Engineer: The target is a cation transporter from Hyphomicrobiales, and the sequence may cover only one domain of it: MPYANNADLPDAVRHNLLEHAQDIYREAFNHAFAAHVGDPRQEEGAHRIAWAAVKRSYMKLGGQWVGKADTRRAFRDTARQLRSR
The starting binder is an antibody Fv, given as heavy chain (HC) and light chain (LC), each numbered straight through from its first residue: VH: QVQLQESGPGLVKPSETLSLTCTVSGGSISRDYWSWIRQPPGKGLEWIGYIDNRRRTNYNPSLKSRVTISVDTAKNQFSLNLNSVTAADTAVYYCARGGRIFDPDYGLYRIMDVWGQGTPVTVSS VL: DIVMTQSPLSLPVTPGEPASMSCRSSQSLQLFDDDNELDWYLQKPGQSPQLLIYLASKRYSGVSDRFSGSGSGTNFTLKISRVEAEDVGVYYCMQTLQSSYTFGPGTKVDIK

Computed backbone of the complex, before any changes:
């Protein structure tokens, strides 16, 4: 498990995301990382998938996290499977 | 403010091992990627390899059999060993940090954001 | 291995005028839908390289808005809207799609 706790996440993730969004990032990262063992792009791909998962699940309105209703066009292909719309 | 400085011998005999050290100041070595790059006289940049935050290494395939990159966390340093050198290994050698930036569109992206000044190495008998 | 090429290899420029250079890769640099794993570096005379553009089109912090990057897949362009004397140096593109990074040969920008 690459990131066992949110405190193990990269500083940039911890600085830009609230705790619950960090939970989503970490879980999506760890899942994608495990799914791509042996891929030379394993780490960087997992970061892209993790960010896409956060953006699919949340948007920030007035400093509050709310449920997301839409998948952005810029959404990464690997995160497309997280989107049903 | 993170700074990197290469150190090591400027002259190495053919068939011997080139050993360089990069000292990191103003930051910690433990979380980033750490790269070596070289530039032969009058030529372009050539990436040698990196060591990542999980201590995994990736090397230029043309050098892979001769190169080792390692980290000494206690000294806040990382090192390059290049075995069996020839005149073709004469170059300026740079160390660089693979730092991470946060992009609102793409999230984390790794860049080589801090470079050492470079240290010239000549391979000659 | 991904082969990177750049053109022109030498680019004489006049201060105040625009400049443009290109970078090509032997295979697509798209990792996912629209992220191109291509960075641009400038090496000024006697200095270490410095990052200008990442992900083909994103300006790094502190880089003048005179610099812009564009392109996708296998064709990429770096433009300088108005050249200044401080822009002299060698411009390298670099692919980061593979774990084994590759620089292009460089475009040397010099004042006419």
């Amino acid at each position: 498990m690459p990131y066992a706790n949110n405190a193990d996440l990269p500083d940039a993730v911890r600085h830009n995301l609230l705790e619950h969004a960090q939970d989503i990032y970490r879980e999506a990262f760890n899942h994608a990382f495990a799914a791509h063992v042996g891929d030379p792009r394993q780490e960087e791909g997992a970061h892209r998938i993790a960010w896409a998962a956060v953006k699919r699940s949340y948007m920030k309105l007035g400093g509050q996290w709310v449920g997301k209703a839409d998948t952005r066009r810029a959404f990464r292909d690997t995160a497309r499977q997280l989107r049903s719309r | 403010q993170v700074q990197l400085q290469e150190s090591g011998p400027g002259l190495v005999k053919p068939s011997e091992t080139l050993s360089l050290t990069c000292t990191v100041s103003g930051g910690s070595i433990s979380r980033d990627y750490w790269s070596w790059i070289r530039q032969p006289p009058g030529k372009g940049l050539e990436w040698i390899g990196y060591i990542d935050n999980r201590r995994r290494t990736n090397y230029n395939p043309s050098l892979k059999s001769r190169v080792t990159i390692s980290v000494d966390t206690a000294k806040n340093q990382f090192s390059l060993n290049l075995n069996s050198v020839t005149a073709a290994d004469t170059a300026v050698y740079y160390c660089a940090r693979g730092g991470r930036i946060f992009d609102p569109d793409y999230g984390l992206y790794r860049i080589m954001d801090v470079w050492g000044q470079g240290t010239p190495v000549t391979v000659s008998s | 291995d991904i082969v990177m090429t750049q053109s022109p290899l030498s680019l004489p420029v006049t201060p105040g005028e625009p400049a443009s250079m290109s970078c090509r890769s032997s295979q697509s640099l798209q990792l996912f839908d629209d992220d191109n794993e291509l960075d641009w570096y400038l090496q000024k005379p006697g200095q270490s390289p410095q990052l200008l553009i990442y992900l083909a089109s994103k300006r790094y912090s502190g880089v003048s808005d005179r610099f812009s990057g564009s392109g996708s897949g296998t064709n990429f362009t770096l433009k300088i809207s108005r050249v200044e004397a401080e822009d002299v140096g060698v411009y390298y593109c670099m692919q980061t799609l593979q774990s084994s990074y590759t620089f292009g040969p460089g475009t040397k920008v010099d004042i006419k």
Where does it sit?

Analyst: Mostly on helices of the target, plus the loop around Pro10 and the one at Pro40 and Arg41. Every structure and every binding outcome here comes from calculation; none is measured. The modelled site has three parts. Target Glu43 and Glu44 form an acidic patch, met by HC Arg54, Arg56, Arg100 and Arg110. Target Arg41 and Arg48 form a basic patch, met by LC Asp35 and Glu37. Between them, HC Phe102 lies against Ala12, Asn16 and Trp51, and HC Leu108 against Pro10, Val13 and His47.

Engineer: The first round joins three substitutions in CDR-H3: HC R100H + Y106V + Y109W. What happens?

Analyst: Predicted binding is essentially unchanged, so the baseline stays. Arg100 starts with salt bridges to target Glu43 and Glu44; His100 has only a marginal contact with Ala12. Val106 settles against Arg48, where Tyr106 made slight contact, and Trp109 remains peripheral. Perhaps the lost charge pairing is offset elsewhere, but the three changes can't be separated.

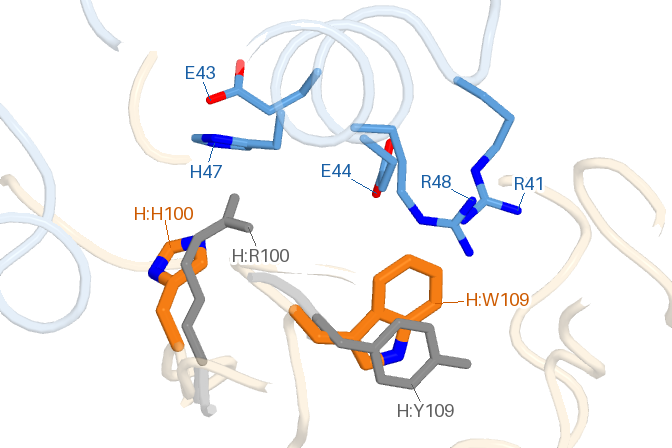
HC R100H and Y109W near target Arg41, Glu43, Glu44, His47 and Arg48, with old side chains gray, new ones orange and target residues blue. The close-ups each come from a single predicted structure, whose polar contacts are dashed; the discussion ignores those that don't recur across predictions.

Engineer: Next, HC Y33F in CDR-H1 with HC R54E in CDR-H2.

Analyst: The pair is disfavored by the calculation, and the baseline holds. Tyr33 hydrogen-bonds to target Glu44; Phe33 finds no lasting contact. Arg54 touches Pro2 and Phe33, hydrogen-bonds to Tyr3 and pairs with Glu43, while Glu54 reaches only Met1. A likely reason is charge: an acid at 54 can't form a salt bridge with Glu43. The share owed to Y33F is unknown.

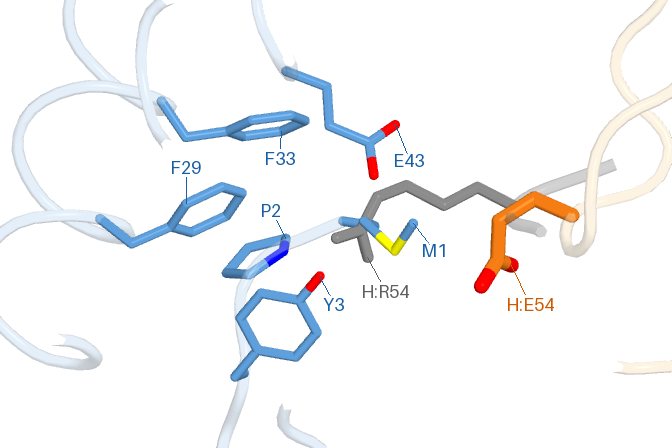
HC R54E near target Met1, Pro2, Tyr3, Phe29, Phe33 and Glu43.

Engineer: What about HC Y33R + Y109Q, in CDR-H1 and CDR-H3?

Analyst: The predicted effect is strongly negative, and neither substitution is kept. Tyr33 has its hydrogen bond to target Glu44, and Tyr109 a slight contact with Arg48. The model can't place either new side chain reliably. An arginine near two glutamates looks sensible on charge alone, so the contacts leave this result unexplained.

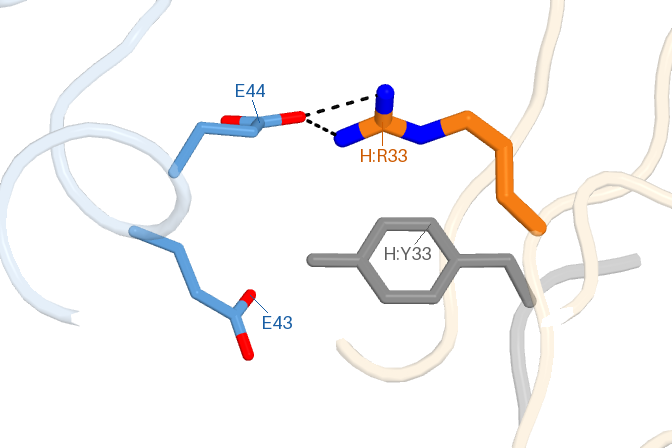
HC Y33R near target Glu43 and Glu44.

Engineer: HC F102W alters the middle of CDR-H3, enlarging an aromatic side chain. Does it matter?

Analyst: Hardly: predicted binding is about level, and Phe102 stays in the baseline. Trp102 keeps the contacts with target Ala12, Asn16 and Trp51 and adds Val13 and Leu17. The extra nonpolar contact apparently brings no net gain.

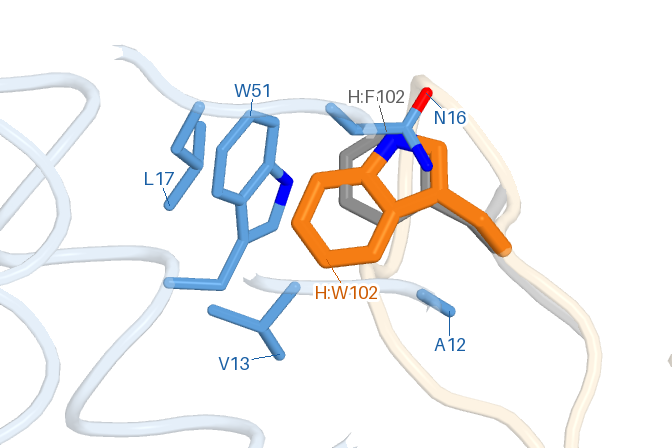
HC F102W near target Ala12, Val13, Asn16, Leu17 and Trp51.

Engineer: HC R110E reverses a charge near the end of CDR-H3.

Analyst: Predicted binding is weaker, so Arg110 remains. It lies against target Glu44 and forms a salt bridge with it. Glu110 has no dependable position in the model. The plain inference is that a negative side chain is a poor match for a negative neighbor.

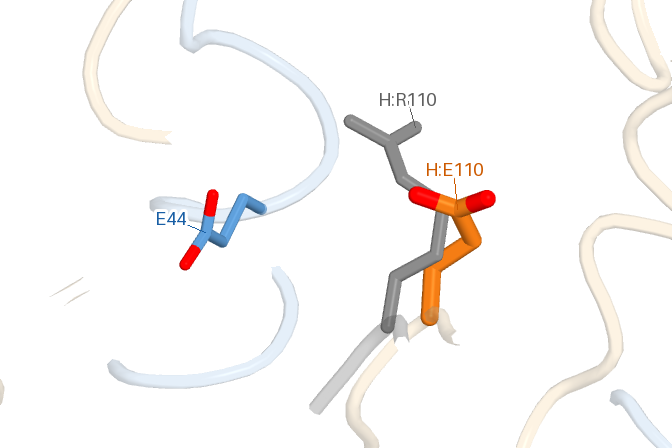
HC R110E near target Glu44.

Engineer: Back at the middle of CDR-H3, how does HC F102Y do?

Analyst: It is disfavored by the calculation, and the baseline is unchanged. Tyr102 still meets target Asn16 and Trp51 but gives up Ala12. Arg100 gains a hydrogen bond to His47, which evidently doesn't compensate. Tyrosine's polar hydroxyl may suit this largely nonpolar spot less well than phenylalanine does.

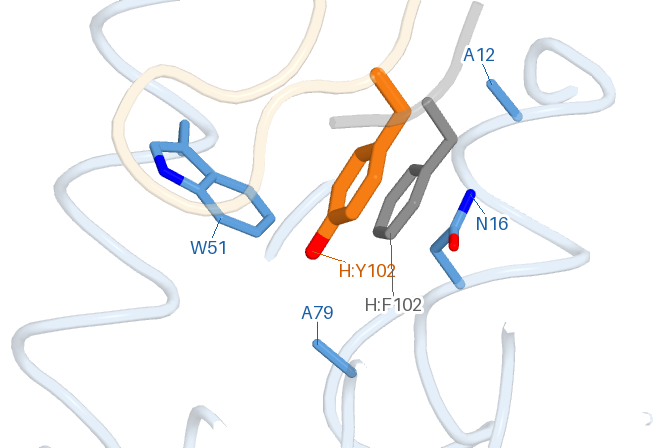
HC F102Y near target Ala12, Asn16, Trp51 and Ala79.

Engineer: HC R31L + R110Y takes a positive charge from CDR-H1 and another from CDR-H3.

Analyst: The predicted effect is negative, and both arginines stay. Arg31 hydrogen-bonds to the backbone of target Asp8; Leu31 holds nothing steadily. Tyr110 grazes Glu43 and His47 in place of Arg110's salt bridge with Glu44. Arg56 and Arg100 also lose salt bridges to the glutamates. Weaker charge pairing is the probable cause, though the two substitutions can't be told apart.

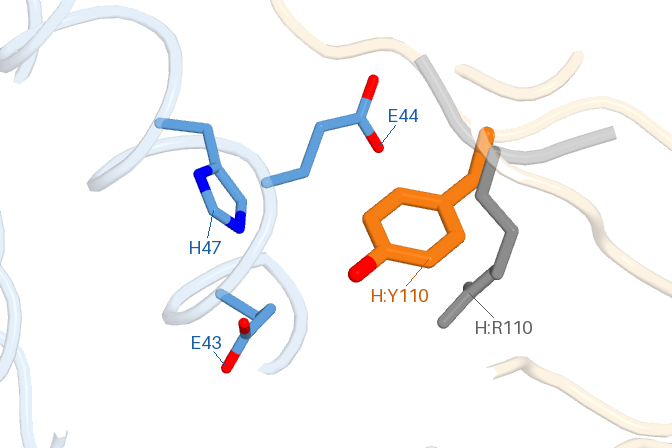
HC R110Y near target Glu43, Glu44 and His47.

Engineer: On the light chain, LC Q98Y changes CDR-L3.

Analyst: Predicted binding is stronger, and Tyr98 is carried into a new baseline. The side chain itself doesn't explain this: Gln98 only brushes target Arg41, and Tyr98 has no steady contact at all. The differences lie on the heavy chain. Arg100 now rests on Pro10, and Tyr106 sits against Arg48 with a backbone hydrogen bond to it, while Tyr33 and Arg100 each lose a bond to Glu44. How residue 98 might cause that is unclear.

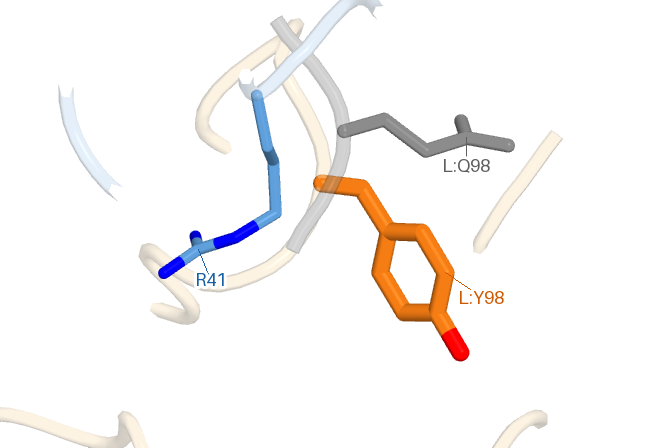
LC Q98Y near target Arg41.

Engineer: With Tyr98 in place, try HC R56W in CDR-H2 and LC L97Y in CDR-L3.

Analyst: Together they are disfavored by the calculation, and neither is carried on. Arg56 hydrogen-bonds to target Gln42; Trp56 instead covers Phe33. Tyr97 keeps the backbone hydrogen bond to Arg41 but not Leu97's side-chain packing there. Arg54 also drops its bond to Tyr3. Trading a charged side chain for a nonpolar one beside Glu43 is a plausible fault, but the pair leaves it unproven.

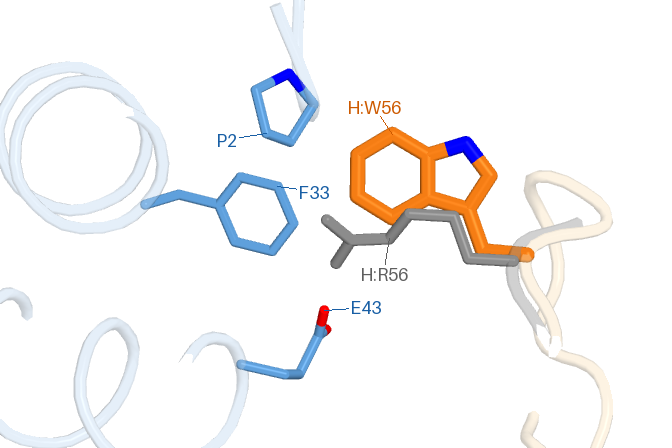
HC R56W near target Pro2, Phe33 and Glu43, with the old binder laid onto the new pose.

Engineer: HC R100T + F102V puts two smaller side chains into CDR-H3.

Analyst: Predicted binding is much weaker, and the baseline stands. Arg100 has its salt bridge with target Glu43 and its contact with Pro10; Thr100 touches Ala12 instead. Val102 keeps Trp51 but exchanges Asn16 for Ala12. The whole binder shifts, and Arg54 leaves Pro2 and Phe33 for Met1. Lost charge and lost bulk may both contribute, in unknown proportion.

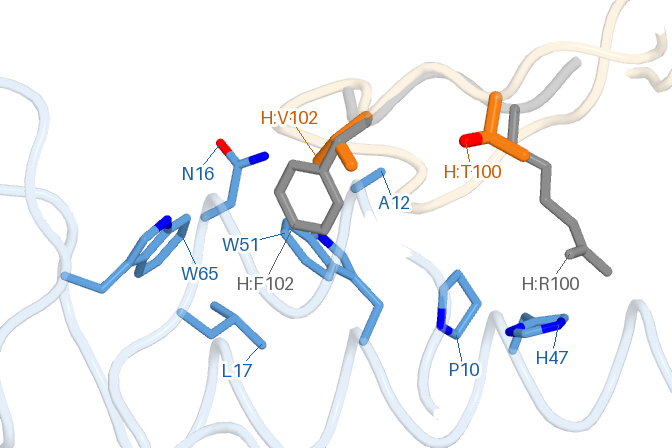
HC F102V and R100T near target Pro10, Ala12, Asn16, Leu17, His47, Trp51 and Trp65.

Engineer: HC Y33V + N53T covers CDR-H1 and CDR-H2.

Analyst: The predicted effect is negative, so both original residues remain. Tyr33 has by now only light contact with target Glu43 and Glu44, and Val33 has none that lasts. Thr53 keeps a faint touch on Glu43 but not on Tyr3. Farther off, Arg100 leaves Pro10, and the light chain loses two links to Arg41. Valine's smaller size may be part of it; the contacts don't say which substitution matters more.

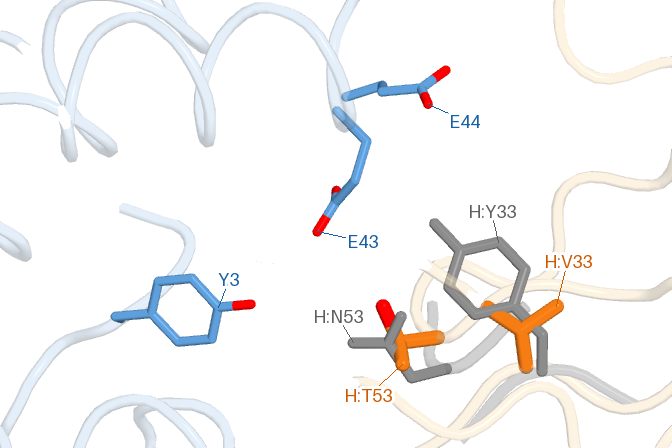
HC N53T and Y33V near target Tyr3, Glu43 and Glu44.

Engineer: Now a round across both chains: HC R100I in CDR-H3, with LC D35N + E37D in CDR-L1.

Analyst: The trio is strongly disfavored by the calculation, and none of it is retained. Ile100 gives up the salt bridge with target Glu43 and meets Ala12. Asn35 only skims Arg48, which Asp35 holds by a salt bridge. Asp37 loses Glu37's pairing with Arg41. The pose moves as well, pulling Arg54 off Tyr3 and Phe33. The common thread is probably lost charge pairing, with no way to divide the blame.

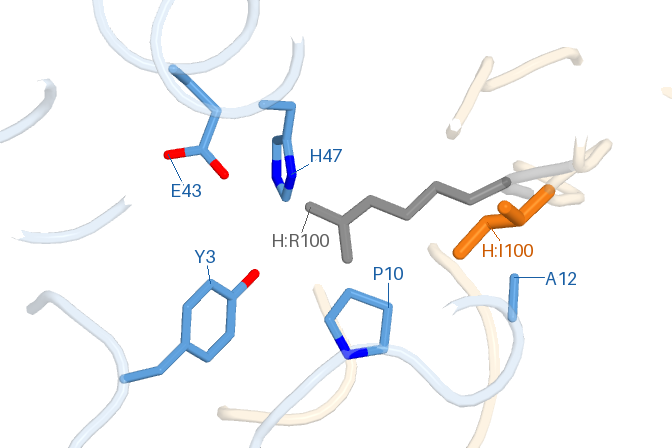
HC R100I near target Tyr3, Pro10, Ala12, Glu43 and His47.

Engineer: LC D33E, also in CDR-L1, lengthens an acid without changing its charge.

Analyst: Predicted binding is practically the same, and Asp33 stays in the baseline. Asp33 has a marginal contact with target Arg48, and Glu33 has no stable one. With so little at stake before or after, a flat result is unsurprising.

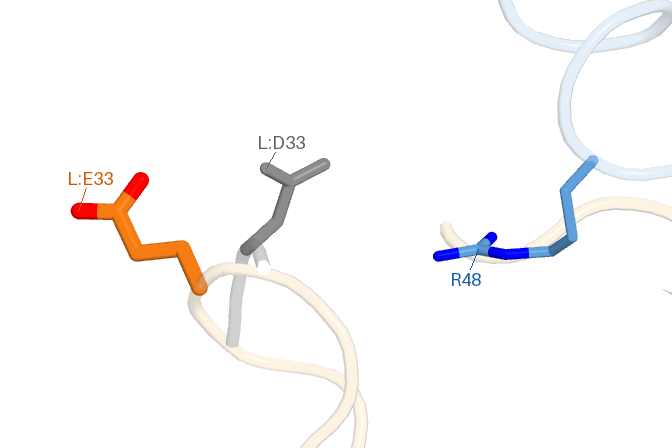
LC D33E near target Arg48.

Engineer: HC F102L keeps residue 102 nonpolar but removes its ring.

Analyst: The predicted effect is strongly negative, and Phe102 is kept. Phe102 lies against target Asn16 and Trp51, whereas Leu102 can't be positioned with any confidence. Losing the aromatic ring may hurt in this setting, with Arg100 close by in the loop, but the contacts can't confirm it.

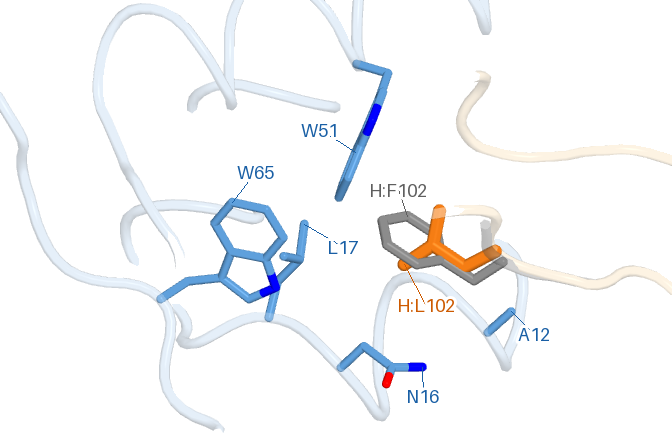
HC F102L near target Ala12, Asn16, Leu17, Trp51 and Trp65.

Engineer: HC R54E + D103K reverses one charge in CDR-H2 and one in CDR-H3.

Analyst: Predicted binding is far weaker, and the baseline is untouched. Arg54 holds target Pro2, Tyr3, Phe33 and Glu43; Asp103 merely brushes Trp51. Neither replacement is reliably placed. Glu54 facing Glu43 is again a likely charge mismatch, but Lys103's share is unknown.

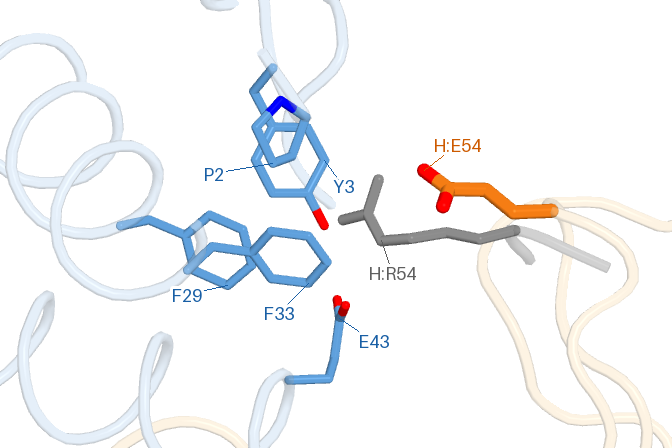
HC R54E near target Pro2, Tyr3, Phe29, Phe33 and Glu43, with the variant laid onto the earlier design's pose.

Engineer: HC R100Y + F102L changes two CDR-H3 positions at once.

Analyst: The pair is favored by the calculation, and both substitutions join the baseline. Tyr100 gives up the salt bridge with target Glu43 but keeps Pro10 and adds His47. Leu102 now holds Asn16 and Trp51, just as Phe102 did. Since F102L fails alone, its partner evidently matters. Perhaps an aromatic residue at 100 makes leucine workable at 102, though R100Y is never tested by itself.

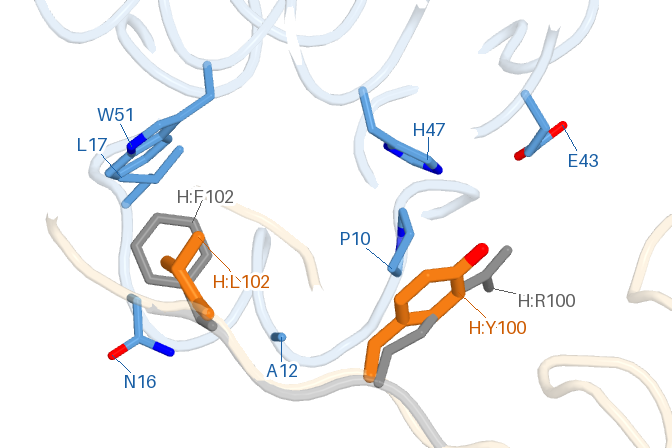
HC R100Y and F102L near target Pro10, Ala12, Asn16, Leu17, Glu43, His47 and Trp51.

Engineer: HC D103E, next door, adds a little length and keeps the charge.

Analyst: Predicted binding drops sharply, so Asp103 stays. Both versions only graze target Trp51, so direct contact doesn't account for the size of the fall. The visible losses are in CDR-H2: Arg54 lets go of Tyr3 and Phe33, and Arg56 of Gln42. The longer side chain may disturb the loop, but that is conjecture.

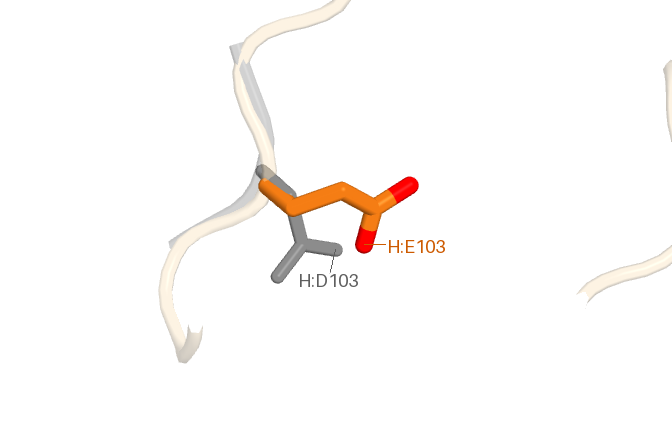
HC D103E, with no target residue close enough to be drawn.

Engineer: Three light-chain substitutions come together: LC D33E + L97E + Y98Q, the last restoring the starting residue.

Analyst: Predicted binding is stronger, and all three enter the baseline. Glu33 now forms a salt bridge with target Arg48, where Asp33 had no steady contact. Glu97 keeps the backbone hydrogen bond to Arg41, and Gln98 adds one of its own. More negative charge beside two arginines is a reasonable explanation. D33E is neutral alone in an earlier baseline, so the gain can't be pinned on it.

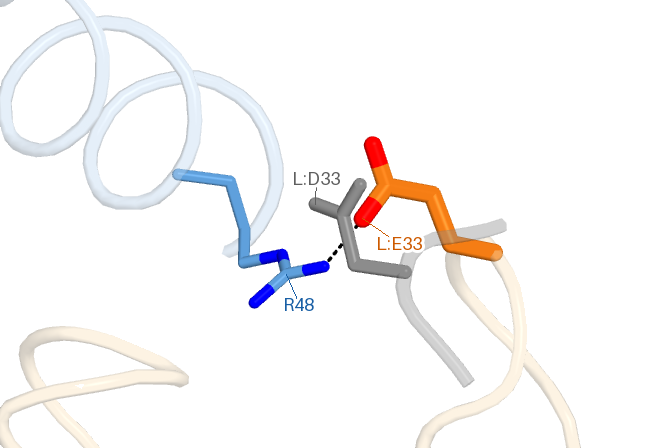
LC D33E near target Arg48.

Engineer: Which design comes out on top, and how does it compare with the start?

Analyst: This latest baseline is the best of all, with predicted binding far stronger than the start's. It carries HC R100Y + F102L and LC D33E + L97E, with LC Gln98 back as it began. Whether it binds in reality is unknown.
The final sequences, HC and LC: VH: QVQLQESGPGLVKPSETLSLTCTVSGGSISRDYWSWIRQPPGKGLEWIGYIDNRRRTNYNPSLKSRVTISVDTAKNQFSLNLNSVTAADTAVYYCARGGYILDPDYGLYRIMDVWGQGTPVTVSS VL: DIVMTQSPLSLPVTPGEPASMSCRSSQSLQLFEDDNELDWYLQKPGQSPQLLIYLASKRYSGVSDRFSGSGSGTNFTLKISRVEAEDVGVYYCMQTEQSSYTFGPGTKVDIK

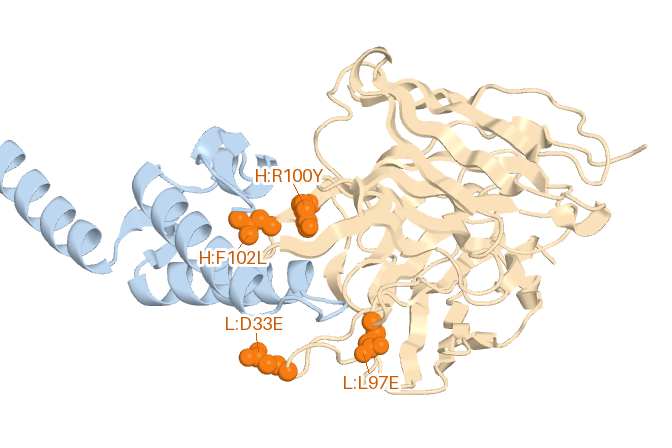
The whole final complex, with the target pale blue, the binder pale orange and the side chains that differ from the start shown as orange spheres.

Engineer: So what does this target want from a binder?

Analyst: The predictions favor matching charge to each patch. Toward target Glu43 and Glu44, they favor arginine at HC 54, 56 and 110. R110E is the clean evidence; the losses at 54 and 56 always come with a second substitution. Acids there are best avoided. HC Arg31 also looks worth keeping, since the final model ties it to Asp8 and Asp11, but its only test is shared.

Toward Arg41 and Arg48, they favor acids on the light chain: Asp35, and Glu at 33 and 97, with the benefit of the last two seen only in combination. Residue 98 stays open, as both tyrosine and glutamine appear in favored rounds.

The center wants nonpolar contact. HC Leu108, never varied, covers Pro10, Val13 and His47. At HC 102, tryptophan matches phenylalanine and tyrosine does worse, while leucine is favored only alongside Tyr100. Residues 100 and 102 should therefore be chosen as a pair. HC 100 need not be charged: tyrosine serves there, whereas threonine and isoleucine appear only in combinations that fail.

Finally, the predictions favor leaving HC Asp103 alone, since even glutamate is costly, and keeping HC Tyr33, whose every replacement sits in a disfavored round, though never by itself.